The target was an HTH cro/C1-type domain-containing protein from Bdellovibrio, or possibly one domain of it. The binder, an antibody Fv, faced a mostly helical site.

Target sequence: MRITGASQLAEEVRKIRKEQGITSEKLGQYADLSRYAVLNFENQKSDIKLSTLLKILKLCNIEIYIKVKSK

Starting design: VH: QVQLVESGPEMRKPGESLKISCKTSGYTFTDYAIAWVRQLPGKGLQWMGIIDPELDIKRYHPSVQGHVTMSTDSSLTTAYLQWSSLKASDTGIYYCARNLLPFSLGSAFESWGQGTLVTVSS VL: DIQLTQSPDSLAVSLGERATINCKSSQSVFNKRNQKNYLAWYQHKSGQPPKLLFFWASTRASGVSDRFSGSGSGTDFTLTIDNLQAEDVALYYCQHYFTLEINFGQGTKLEIK

In silico complex, binder last:
Amino acid sequence: MRITGASQLAEEVRKIRKEQGITSEKLGQYADLSRYAVLNFENQKSDIKLSTLLKILKLCNIEIYIKVKSK
Amino acid sequence: QVQLVESGPEMRKPGESLKISCKTSGYTFTDYAIAWVRQLPGKGLQWMGIIDPELDIKRYHPSVQGHVTMSTDSSLTTAYLQWSSLKASDTGIYYCARNLLPFSLGSAFESWGQGTLVTVSS
Amino acid sequence: DIQLTQSPDSLAVSLGERATINCKSSQSVFNKRNQKNYLAWYQHKSGQPPKLLFFWASTRASGVSDRFSGSGSGTDFTLTIDNLQAEDVALYYCQHYFTLEINFGQGTKLEIK
């Protein structure tokens, strides 16, 4: 999936989390965040550290790839 | 060759502390999570939890949450399982296992330690 | 969390015959994004660590005999052992990895009749 912005990424993370039956409380517990911090990220009401994002992605079984645009 | 070598058998009394180890080799330690799986007497396999050495993510099964601690030492490529106060009901065989897939927390387990027998009795 | 129930709890099968072990999950372990069932099967012999047989429900692990097959989807899964050999006597477990809390089934004991 091509990511076009922070809001779209946050929305996809929320969808994938819910599909796997992961509550915001449980995700927060394992990512060292409150449930409210998880919800604020998902709704793009606050920024999070890159390290925290990587934990969330890994907990949700999400891989990210970097592609350099070709000519 | 991927290898997981666990520490030897342990005999303890209730209330004593214990730390068992799982020394890994043959792969990049931080690329794969390590799970702990136990078999209590007369019981089946029970997943206890998983630890990611890359991001230090720890997930515990509710039945052992607060009773055990998982940790890793990446410089020694070793995972640990630790009790601060053992119970007789902790008697059993404890396996470490490596995730099948790198960079993931949810998978099957392809490589296993030989098991550590822990005996806790008065 | 997801409960896994195996059936039967034990079975006895004659050498050369087919053994069938079922695993049922309390909710689906199928991920529609990648079209995979998050289910594995293990063989556990006394004195040895568990051996992975299948992952993604039907993908054979390295070193597993063609006599074994894994099938099913969603909530219902089957491990089949054709042409049963004496070395197949073991406990068999299903395991899901769909949610953050991984579980094993209760196990199925396979014996020679």
């Amino acid at each position: 999936m091509r990511i076009t912005g922070a809001s779209q990424l946050a929305e996809e993370v929320r969808k994938i989390r819910k599909e796997q039956g992961i509550t915001s409380e449980k995700l927060g517990q394992y990512a060292d965040l409150s449930r409210y911090a998880v919800l604020n990220f998902e709704n793009q009401k606050s920024d999070i550290k890159l390290s925290t994002l990587l934990k969330i992605l890994k907990l949700c079984n999400i891989e990210i790839y970097i592609k350099v645009k070709s000519k | 060759q991927v290898q997981l070598v666990e520490s030897g058998p342990e005999m303890r009394k209730p209330g004593e502390s214990l730390k068992i180890s799982c020394k890994t080799s043959g792969y990049t330690f931080t690329d794969y999570a390590i799970a702990w799986v136990r078999q209590l007497p007369g019981k089946g396999l029970q997943w206890m939890g998983i630890i990611d050495p890359e991001l230090d993510i720890k997930r515990y099964h509710p039945s052992v949450q607060g009773h055990v601690t998982m940790s890793t030492d990446s410089s020694l490529t070793t995972a640990y399982l630790q009790w601060s106060s053992l119970k007789a009901s902790d008697t059993g065989i404890y396996y470490c296992a490596r995730n099948l897939l790198p960079f993931s927390l949810g998978s099957a387990f392809e490589s296993w330690g030989q098991g550590t027998l822990v005996t806790v009795s008065s | 969390d997801i409960q896994l129930t195996q059936s039967p709890d034990s079975l006895a099968v004659s050498l050369g015959e087919r053994a069938t072990i079922n695993c049922k999950s309390s909710q689906s372990v199928f991920n529609k994004r990648n079209q995979k069932n998050y289910l594995a099967w293990y063989q556990h012999k006394s004195g040895q660590p568990p051996k992975l047989l299948f992952f993604w429900a039907s993908t054979r692990a390295s070193g597993v005999s063609d006599r074994f097959s894994g099938s099913g989807s969603g909530t219902d899964f089957t491990l089949t052992i054709d042409n049963l050999q004496a070395e197949d006597v073991a406990l068999y477990y299903c395991q899901h990895y769909f949610t953050l809390e991984i579980n094993f089934g209760q196990g199925t004991k396979l014996e020679i009749k």

The site included helical residues Ile16, Glu19, Gln20, Lys26, Tyr30, Leu54, Lys55, Lys58 and Leu59, plus Gly21, Ile22 and Asn61 in loops. Antibody residues are marked heavy or light and numbered sequentially along each chain; unmarked residues are the target's. Every structure and binding outcome here was computed, not measured.

## Step 1: Heavy 103 and light 99

The first edits were heavy phenylalanine 103 to glycine in CDR-H3 and light threonine 99 to valine in CDR-L3. The old residues grazed Lys58 and Gln20, respectively. With both adopted, the target was predicted to be held more tightly, and this became the working design.

Heavy Gly103 still grazed Lys58, light Val99 settled against Gly21, and light Arg33 lost a salt bridge to Glu12. Valine may have suited the exposed backbone at Gly21, but neither edit was tested alone.

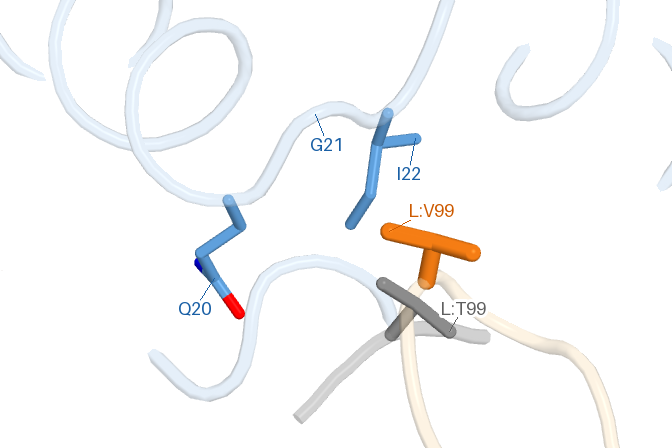
Light threonine 99 to valine near Gln20, Gly21 and Ile22, with the old side chain gray, the new one orange and target residues blue. Throughout, dashed lines are the polar contacts of just the one model drawn; the text goes by what most predictions agree on, which may be fewer bonds.

## Step 2: Heavy 55

Next came heavy leucine 55 to proline in CDR-H2, where leucine lay against Leu54, Lys55 and Lys58. Following the edit, the binder was predicted to bind more weakly, so leucine stayed.

The model could not place the variant reliably. Proline may have reached too little of the helix or distorted the loop.

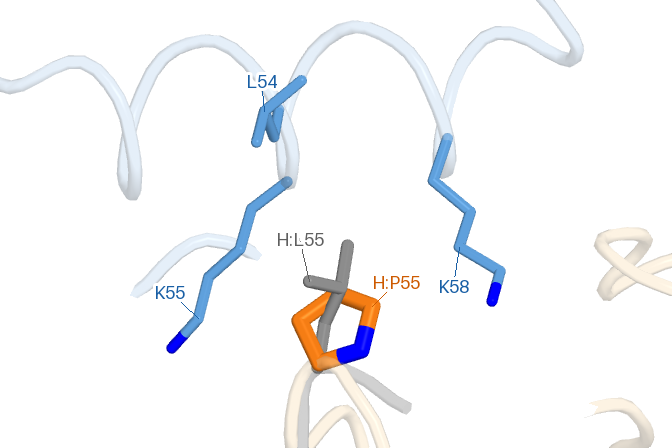
Heavy leucine 55 to proline, with Leu54, Lys55 and Lys58.

## Step 3: Heavy 59 and 104

This step paired heavy arginine 59 to lysine with heavy serine 104 to aspartate. The arginine rested on Tyr30, and the serine brushed Asn61. The target was expected to be bound less well than by the working design, and both edits were dropped.

Heavy Lys59 kept Tyr30 and hydrogen-bonded to Gln29, but sat near the likewise positive Lys26. Heavy Asp104 only brushed Asn61. These contacts did not single out a cause.

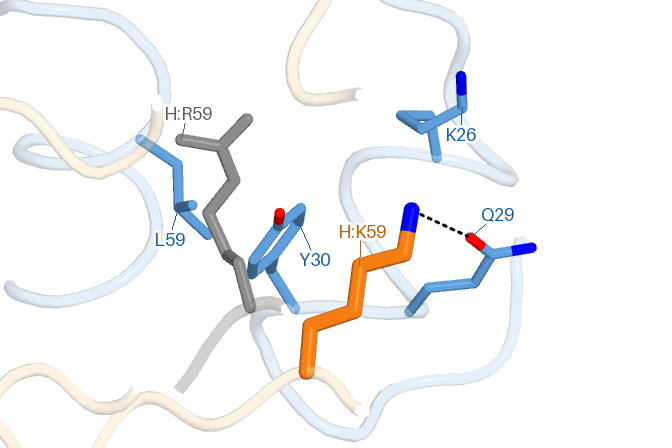
Heavy arginine 59 to lysine, with Lys26, Gln29, Tyr30 and Leu59.

## Step 4: Heavy 104

The edit was heavy serine 104 to asparagine, at the fringe of Asn61. Predicted binding strength seemed about level with the working design, which kept serine.

Asparagine made a hydrogen bond to Asn61, perhaps worth little more than the bonds to water it replaced.

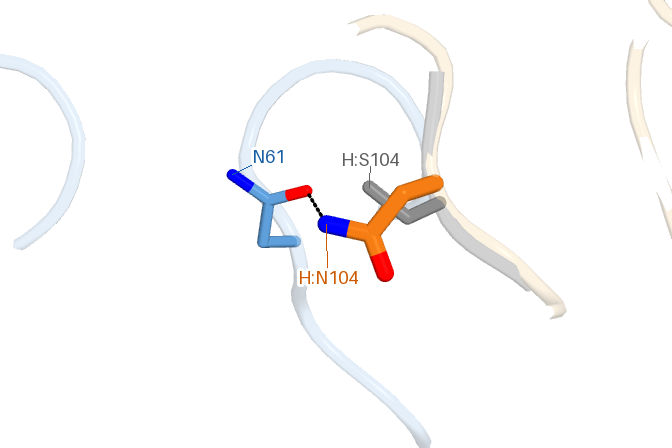
Heavy serine 104 to asparagine, beside Asn61.

## Step 5: Heavy 58 and light 101

Heavy lysine 58 to phenylalanine came with light glutamate 101 to tyrosine. The lysine skimmed Tyr30, while the glutamate formed a salt bridge with Lys26. Were these adopted, the model suggested, the target would be held far more weakly. Neither was kept.

No dependable binding arrangement emerged. Removing the negative partner of Lys26 was a plausible cause, though the heavy edit could have contributed.

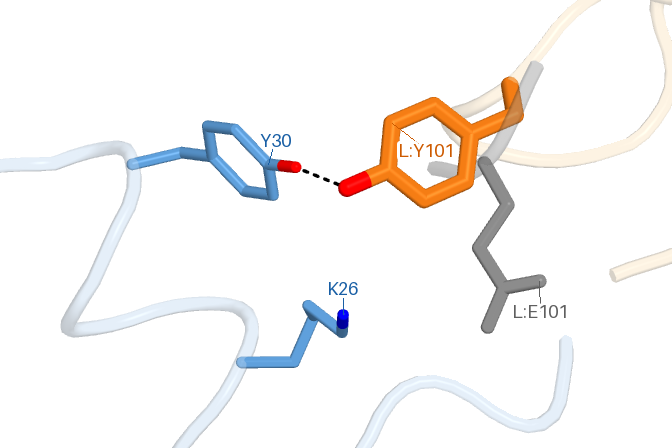
Light glutamate 101 to tyrosine, with Lys26 and Tyr30.

## Step 6: Heavy 55

Heavy leucine 55 to valine shortened the side chain lying across Leu54, Lys55 and Lys58. Afterward the binder bound more weakly in the prediction, and the edit was discarded.

Valine reached only Lys58. Hydrophobicity alone was apparently insufficient without leucine's length.

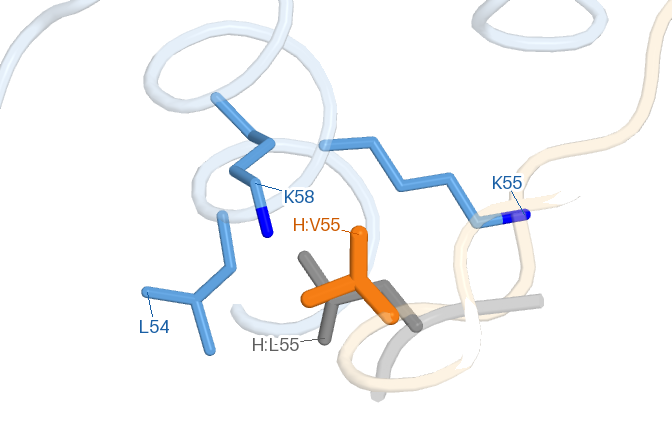
Heavy leucine 55 to valine, with Leu54, Lys55 and Lys58.

## Step 7: Heavy 55

Heavy leucine 55 to tyrosine offered the same patch an aromatic ring. The target was predicted to be bound less well than by the working design, so leucine remained.

Tyrosine still touched Leu54, Lys55 and Lys58, so lost contacts could not explain this. Alongside proline and valine, it suggested that leucine's particular shape mattered.

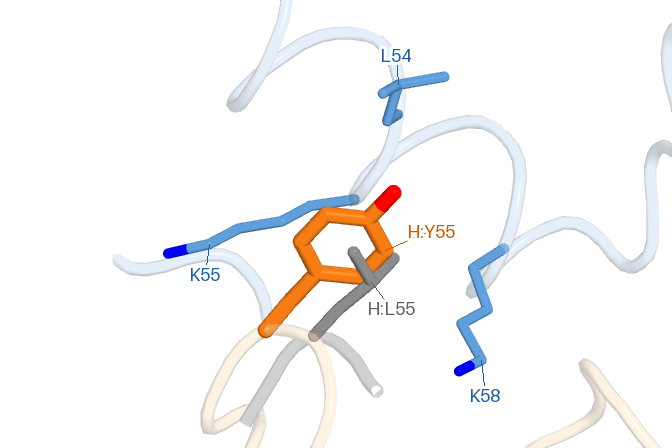
Heavy leucine 55 to tyrosine, with Leu54, Lys55 and Lys58.

## Step 8: Heavy 105 and light 99

The edits were heavy leucine 105 to phenylalanine and light valine 99 to tyrosine. The leucine nestled against Lys58 and Leu59, the valine against Gly21. Computed binding strength came out lower than for the working design, and both were rejected.

Heavy Phe105 kept Leu59 but lost Lys58. Light Tyr99 covered Gln20 and Gly21, and light Arg33 ended up near the positive Lys15. Either ring might have disturbed the fit.

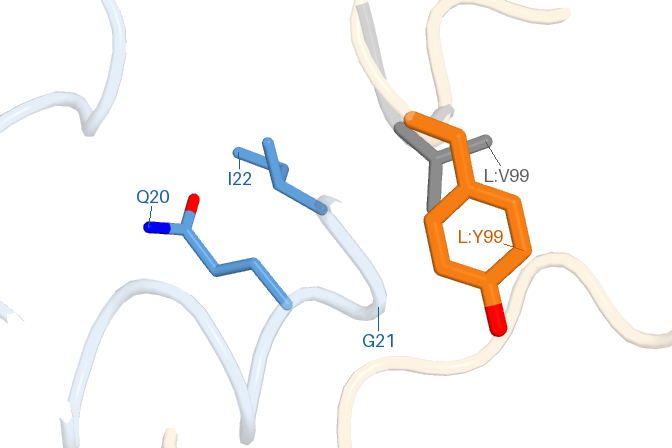
Light valine 99 to tyrosine, with Gln20, Gly21 and Ile22.

## Step 9: Light 33

In CDR-L1, light arginine 33 to leucine replaced a residue salt-bridged to Glu19. With this edit, the target was expected to be held more tightly, and the variant became the working design.

Leucine leaned against Gln20. Exposed salt bridges often contribute little because water competes for both charges, so a compact nonpolar contact may have been worth more.

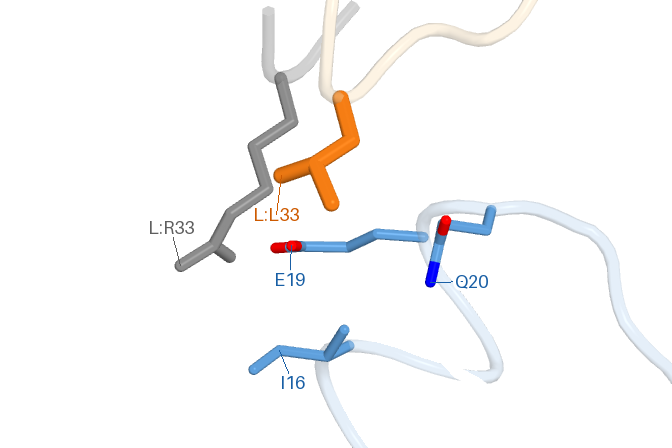
Light arginine 33 to leucine, with Ile16, Glu19 and Gln20.

## Step 10: Heavy 58 and 103

Heavy lysine 58 to leucine accompanied heavy glycine 103 to aspartate. The old residues made only glancing contact, with the target's Tyr30 and Lys58, respectively. Following these edits, modelled binding was weaker, and the pair was set aside.

Heavy Leu58 still skimmed Tyr30, while heavy Asp103 approached Glu63. Repulsion between those acids was a possible cause, though it was not isolated.

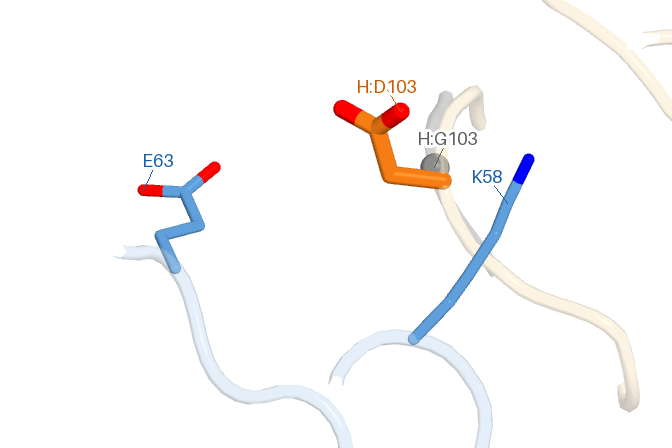
Heavy glycine 103 to aspartate, with Lys58 and Glu63.

## Step 11: Light 98

Light phenylalanine 98 to glycine removed a CDR-L3 ring that only grazed Gln20. The target was predicted to be bound less well than by the working design, so phenylalanine stayed.

Glycine made no lasting target contact. Light Val99 moved from Gly21 to Ile22 and Cys60, and light Leu33 picked up Ile16. The rearrangement suggested that the ring had helped position its neighbors.

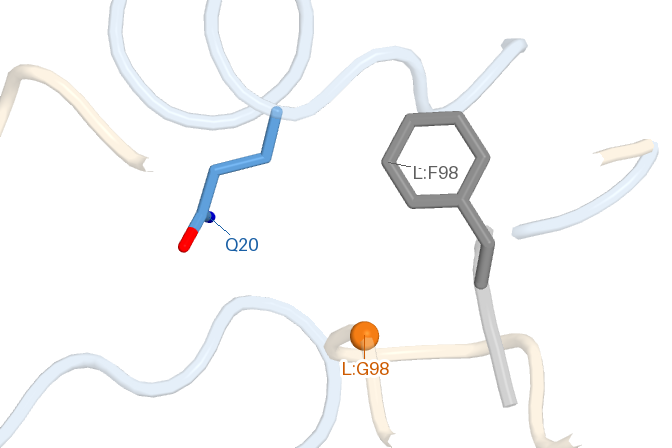
Light phenylalanine 98 to glycine, near Gln20.

## Step 12: Heavy 103

Heavy glycine 103 to asparagine added a side chain at the edge of Lys58. Predicted binding strength looked much like that of the working design, which retained glycine.

Asparagine brushed Lys58 and Glu63, and heavy Leu105 gained contact with Lys58. Tolerance of this neutral counterpart of aspartate fitted the idea of repulsion in step 10.

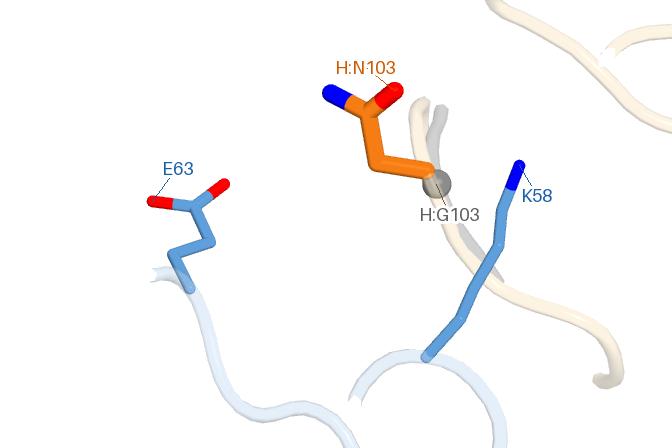
Heavy glycine 103 to asparagine, with Lys58 and Glu63.

## Step 13: Light 31

Light asparagine 31 to aspartate altered a CDR-L1 residue that just reached Gln20. Were it adopted, the target was expected to be held more weakly, so it was dropped.

Aspartate touched Gln20 just as faintly, leaving the result unexplained by contacts.

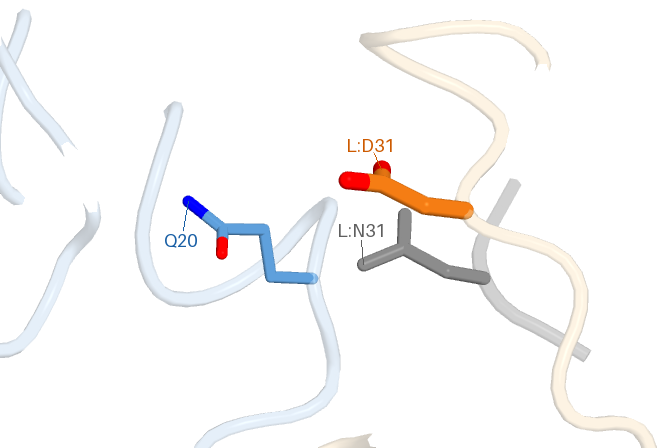
Light asparagine 31 to aspartate, beside Gln20.

## Step 14: Heavy 59

Next was heavy arginine 59 to asparagine. The arginine now rested on Tyr30, hydrogen-bonded to Gln29 and sat near the positive Lys26. Following the edit, the binder was predicted to bind about as strongly as before, and arginine stayed.

Asparagine lay against Tyr30 and hydrogen-bonded to it, while heavy Leu105 gained contact with Lys58. A positive charge appeared unnecessary here.

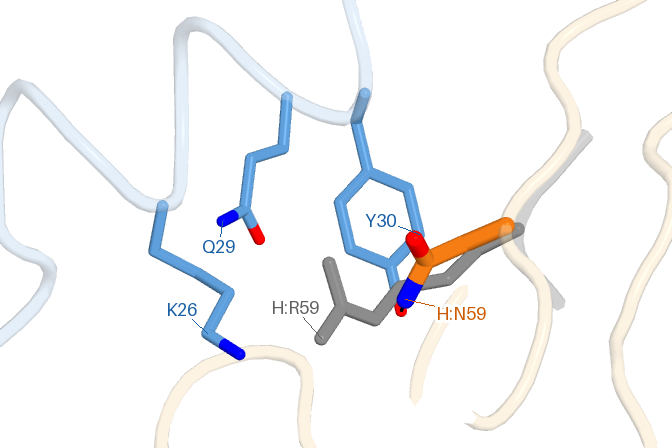
Heavy arginine 59 to asparagine, with Lys26, Gln29 and Tyr30.

## Step 15: Light 100

Light leucine 100 to valine trimmed a CDR-L3 residue that sat among Ile22, Lys26, Tyr30 and Leu59, its backbone hydrogen-bonded to Tyr30. In the model, the target was bound far less well than by the working design, and the edit was rejected.

Valine only skimmed Tyr30 and Leu59, the hydrogen bond vanished, and light Val99 shifted from Gly21 to Ile22. The shorter side chain probably left a hydrophobic pocket underfilled.

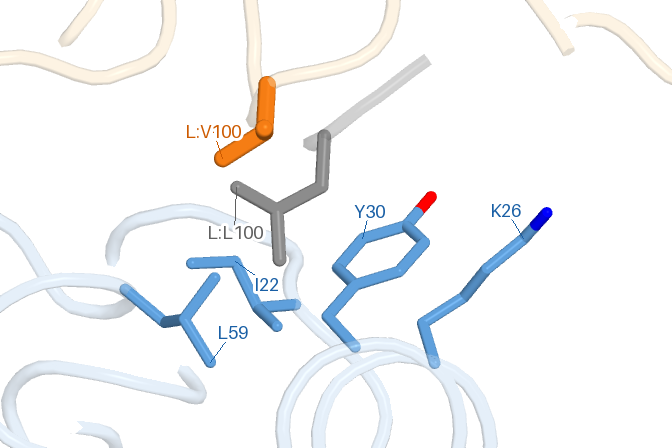
Light leucine 100 to valine, with Ile22, Lys26, Tyr30 and Leu59.

## Step 16: Light 34

Light asparagine 34 to tyrosine changed a CDR-L1 residue with no consistent target contact. Predicted binding strength was higher than for the working design, and the edit was carried forward.

Tyrosine reached Asn61, and light Asn31 settled against Gln20. The larger side chain likely bridged a gap and extended the interface.

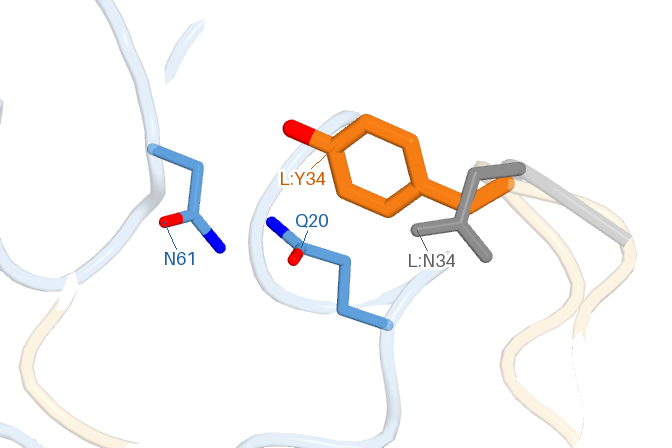
Light asparagine 34 to tyrosine, with Gln20 and Asn61.

## Step 17: Heavy 55 and light 101

Heavy leucine 55 to proline returned, with light glutamate 101 to aspartate. The leucine covered Leu54, Lys55 and Lys58; the glutamate lay along Lys26 in a salt bridge. With both edits, the target was predicted to be held far more weakly, and neither was kept.

Proline lost Leu54, and heavy Glu54 traded its Lys58 salt bridge for a backbone hydrogen bond. Aspartate hardly reached Lys26. Proline had already fared poorly alone, so the shorter acid's share remained uncertain.

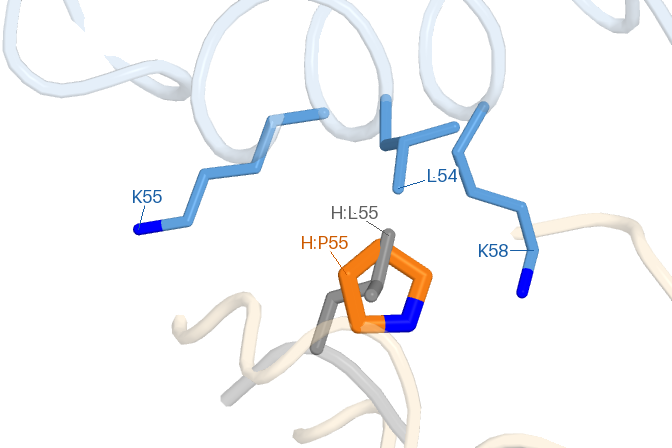
Heavy leucine 55 to proline, with Leu54, Lys55 and Lys58.

## Step 18: Heavy 52

Heavy aspartate 52 to arginine reversed the charge of a CDR-H2 residue nestled against Lys58 in a salt bridge. Following the edit, computed binding was far weaker, and aspartate stayed.

Arginine still touched Lys58, now positive against positive. Heavy Leu105 lost Leu59 and light Tyr34 lost Asn61, suggesting that repulsion had unsettled the wider interface.

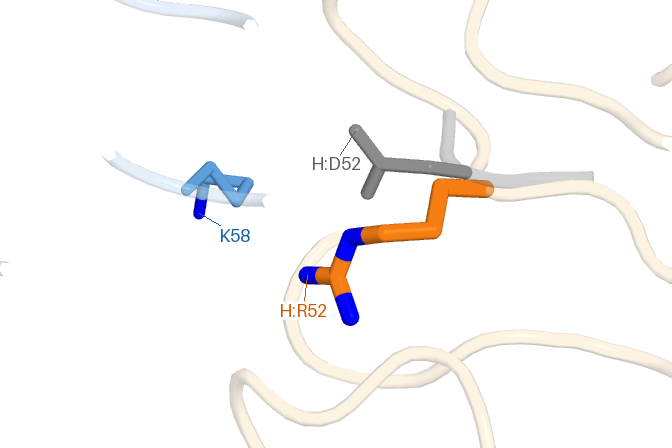
Heavy aspartate 52 to arginine, beside Lys58.

## What the predictions favored

The best design came from step 16 and carried heavy Gly103 with light Leu33, Tyr34 and Val99. It was predicted to bind far better than the start, with a confidently modelled interface.

Final design: VH: QVQLVESGPEMRKPGESLKISCKTSGYTFTDYAIAWVRQLPGKGLQWMGIIDPELDIKRYHPSVQGHVTMSTDSSLTTAYLQWSSLKASDTGIYYCARNLLPGSLGSAFESWGQGTLVTVSS VL: DIQLTQSPDSLAVSLGERATINCKSSQSVFNKLYQKNYLAWYQHKSGQPPKLLFFWASTRASGVSDRFSGSGSGTDFTLTIDNLQAEDVALYYCQHYFVLEINFGQGTKLEIK

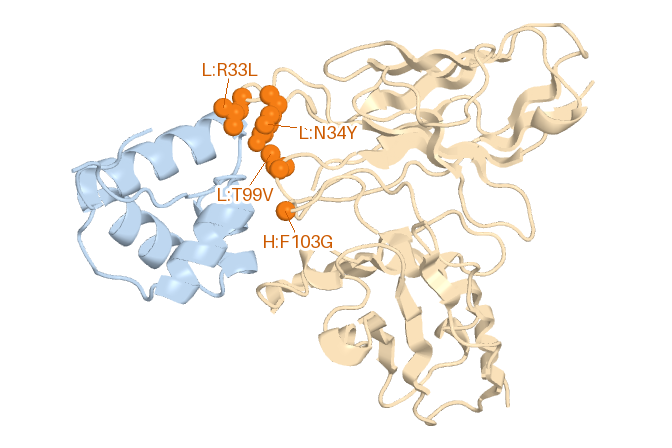
The final complex, with the target pale blue, the binder pale orange and side chains differing from the start as orange spheres.

The predictions favored well-fitted leucines at light 100, among Ile22, Lys26, Tyr30 and Leu59, and at heavy 55, across Leu54, Lys55 and Lys58. Heavy Ile57 and Leu105 added nonpolar contact around Leu59. Acids met the target's lysines: heavy Asp52 and Glu54 at Lys58, and light Glu101 and Asp1 at Lys26. Of these, only heavy Asp52 was tested alone.

At the edges, the models preferred leucine at light 33 against Glu19 and Gln20, tyrosine at light 34 against Asn61, and phenylalanine retained at light 98. Heavy 59, 103 and 104 all tolerated asparagine. The predictions argued against shortening light Leu100, reshaping heavy Leu55, placing positive charge at heavy 52 or putting aspartate at light 31 and, more tentatively, against replacing light Glu101 or setting an acid beside Glu63.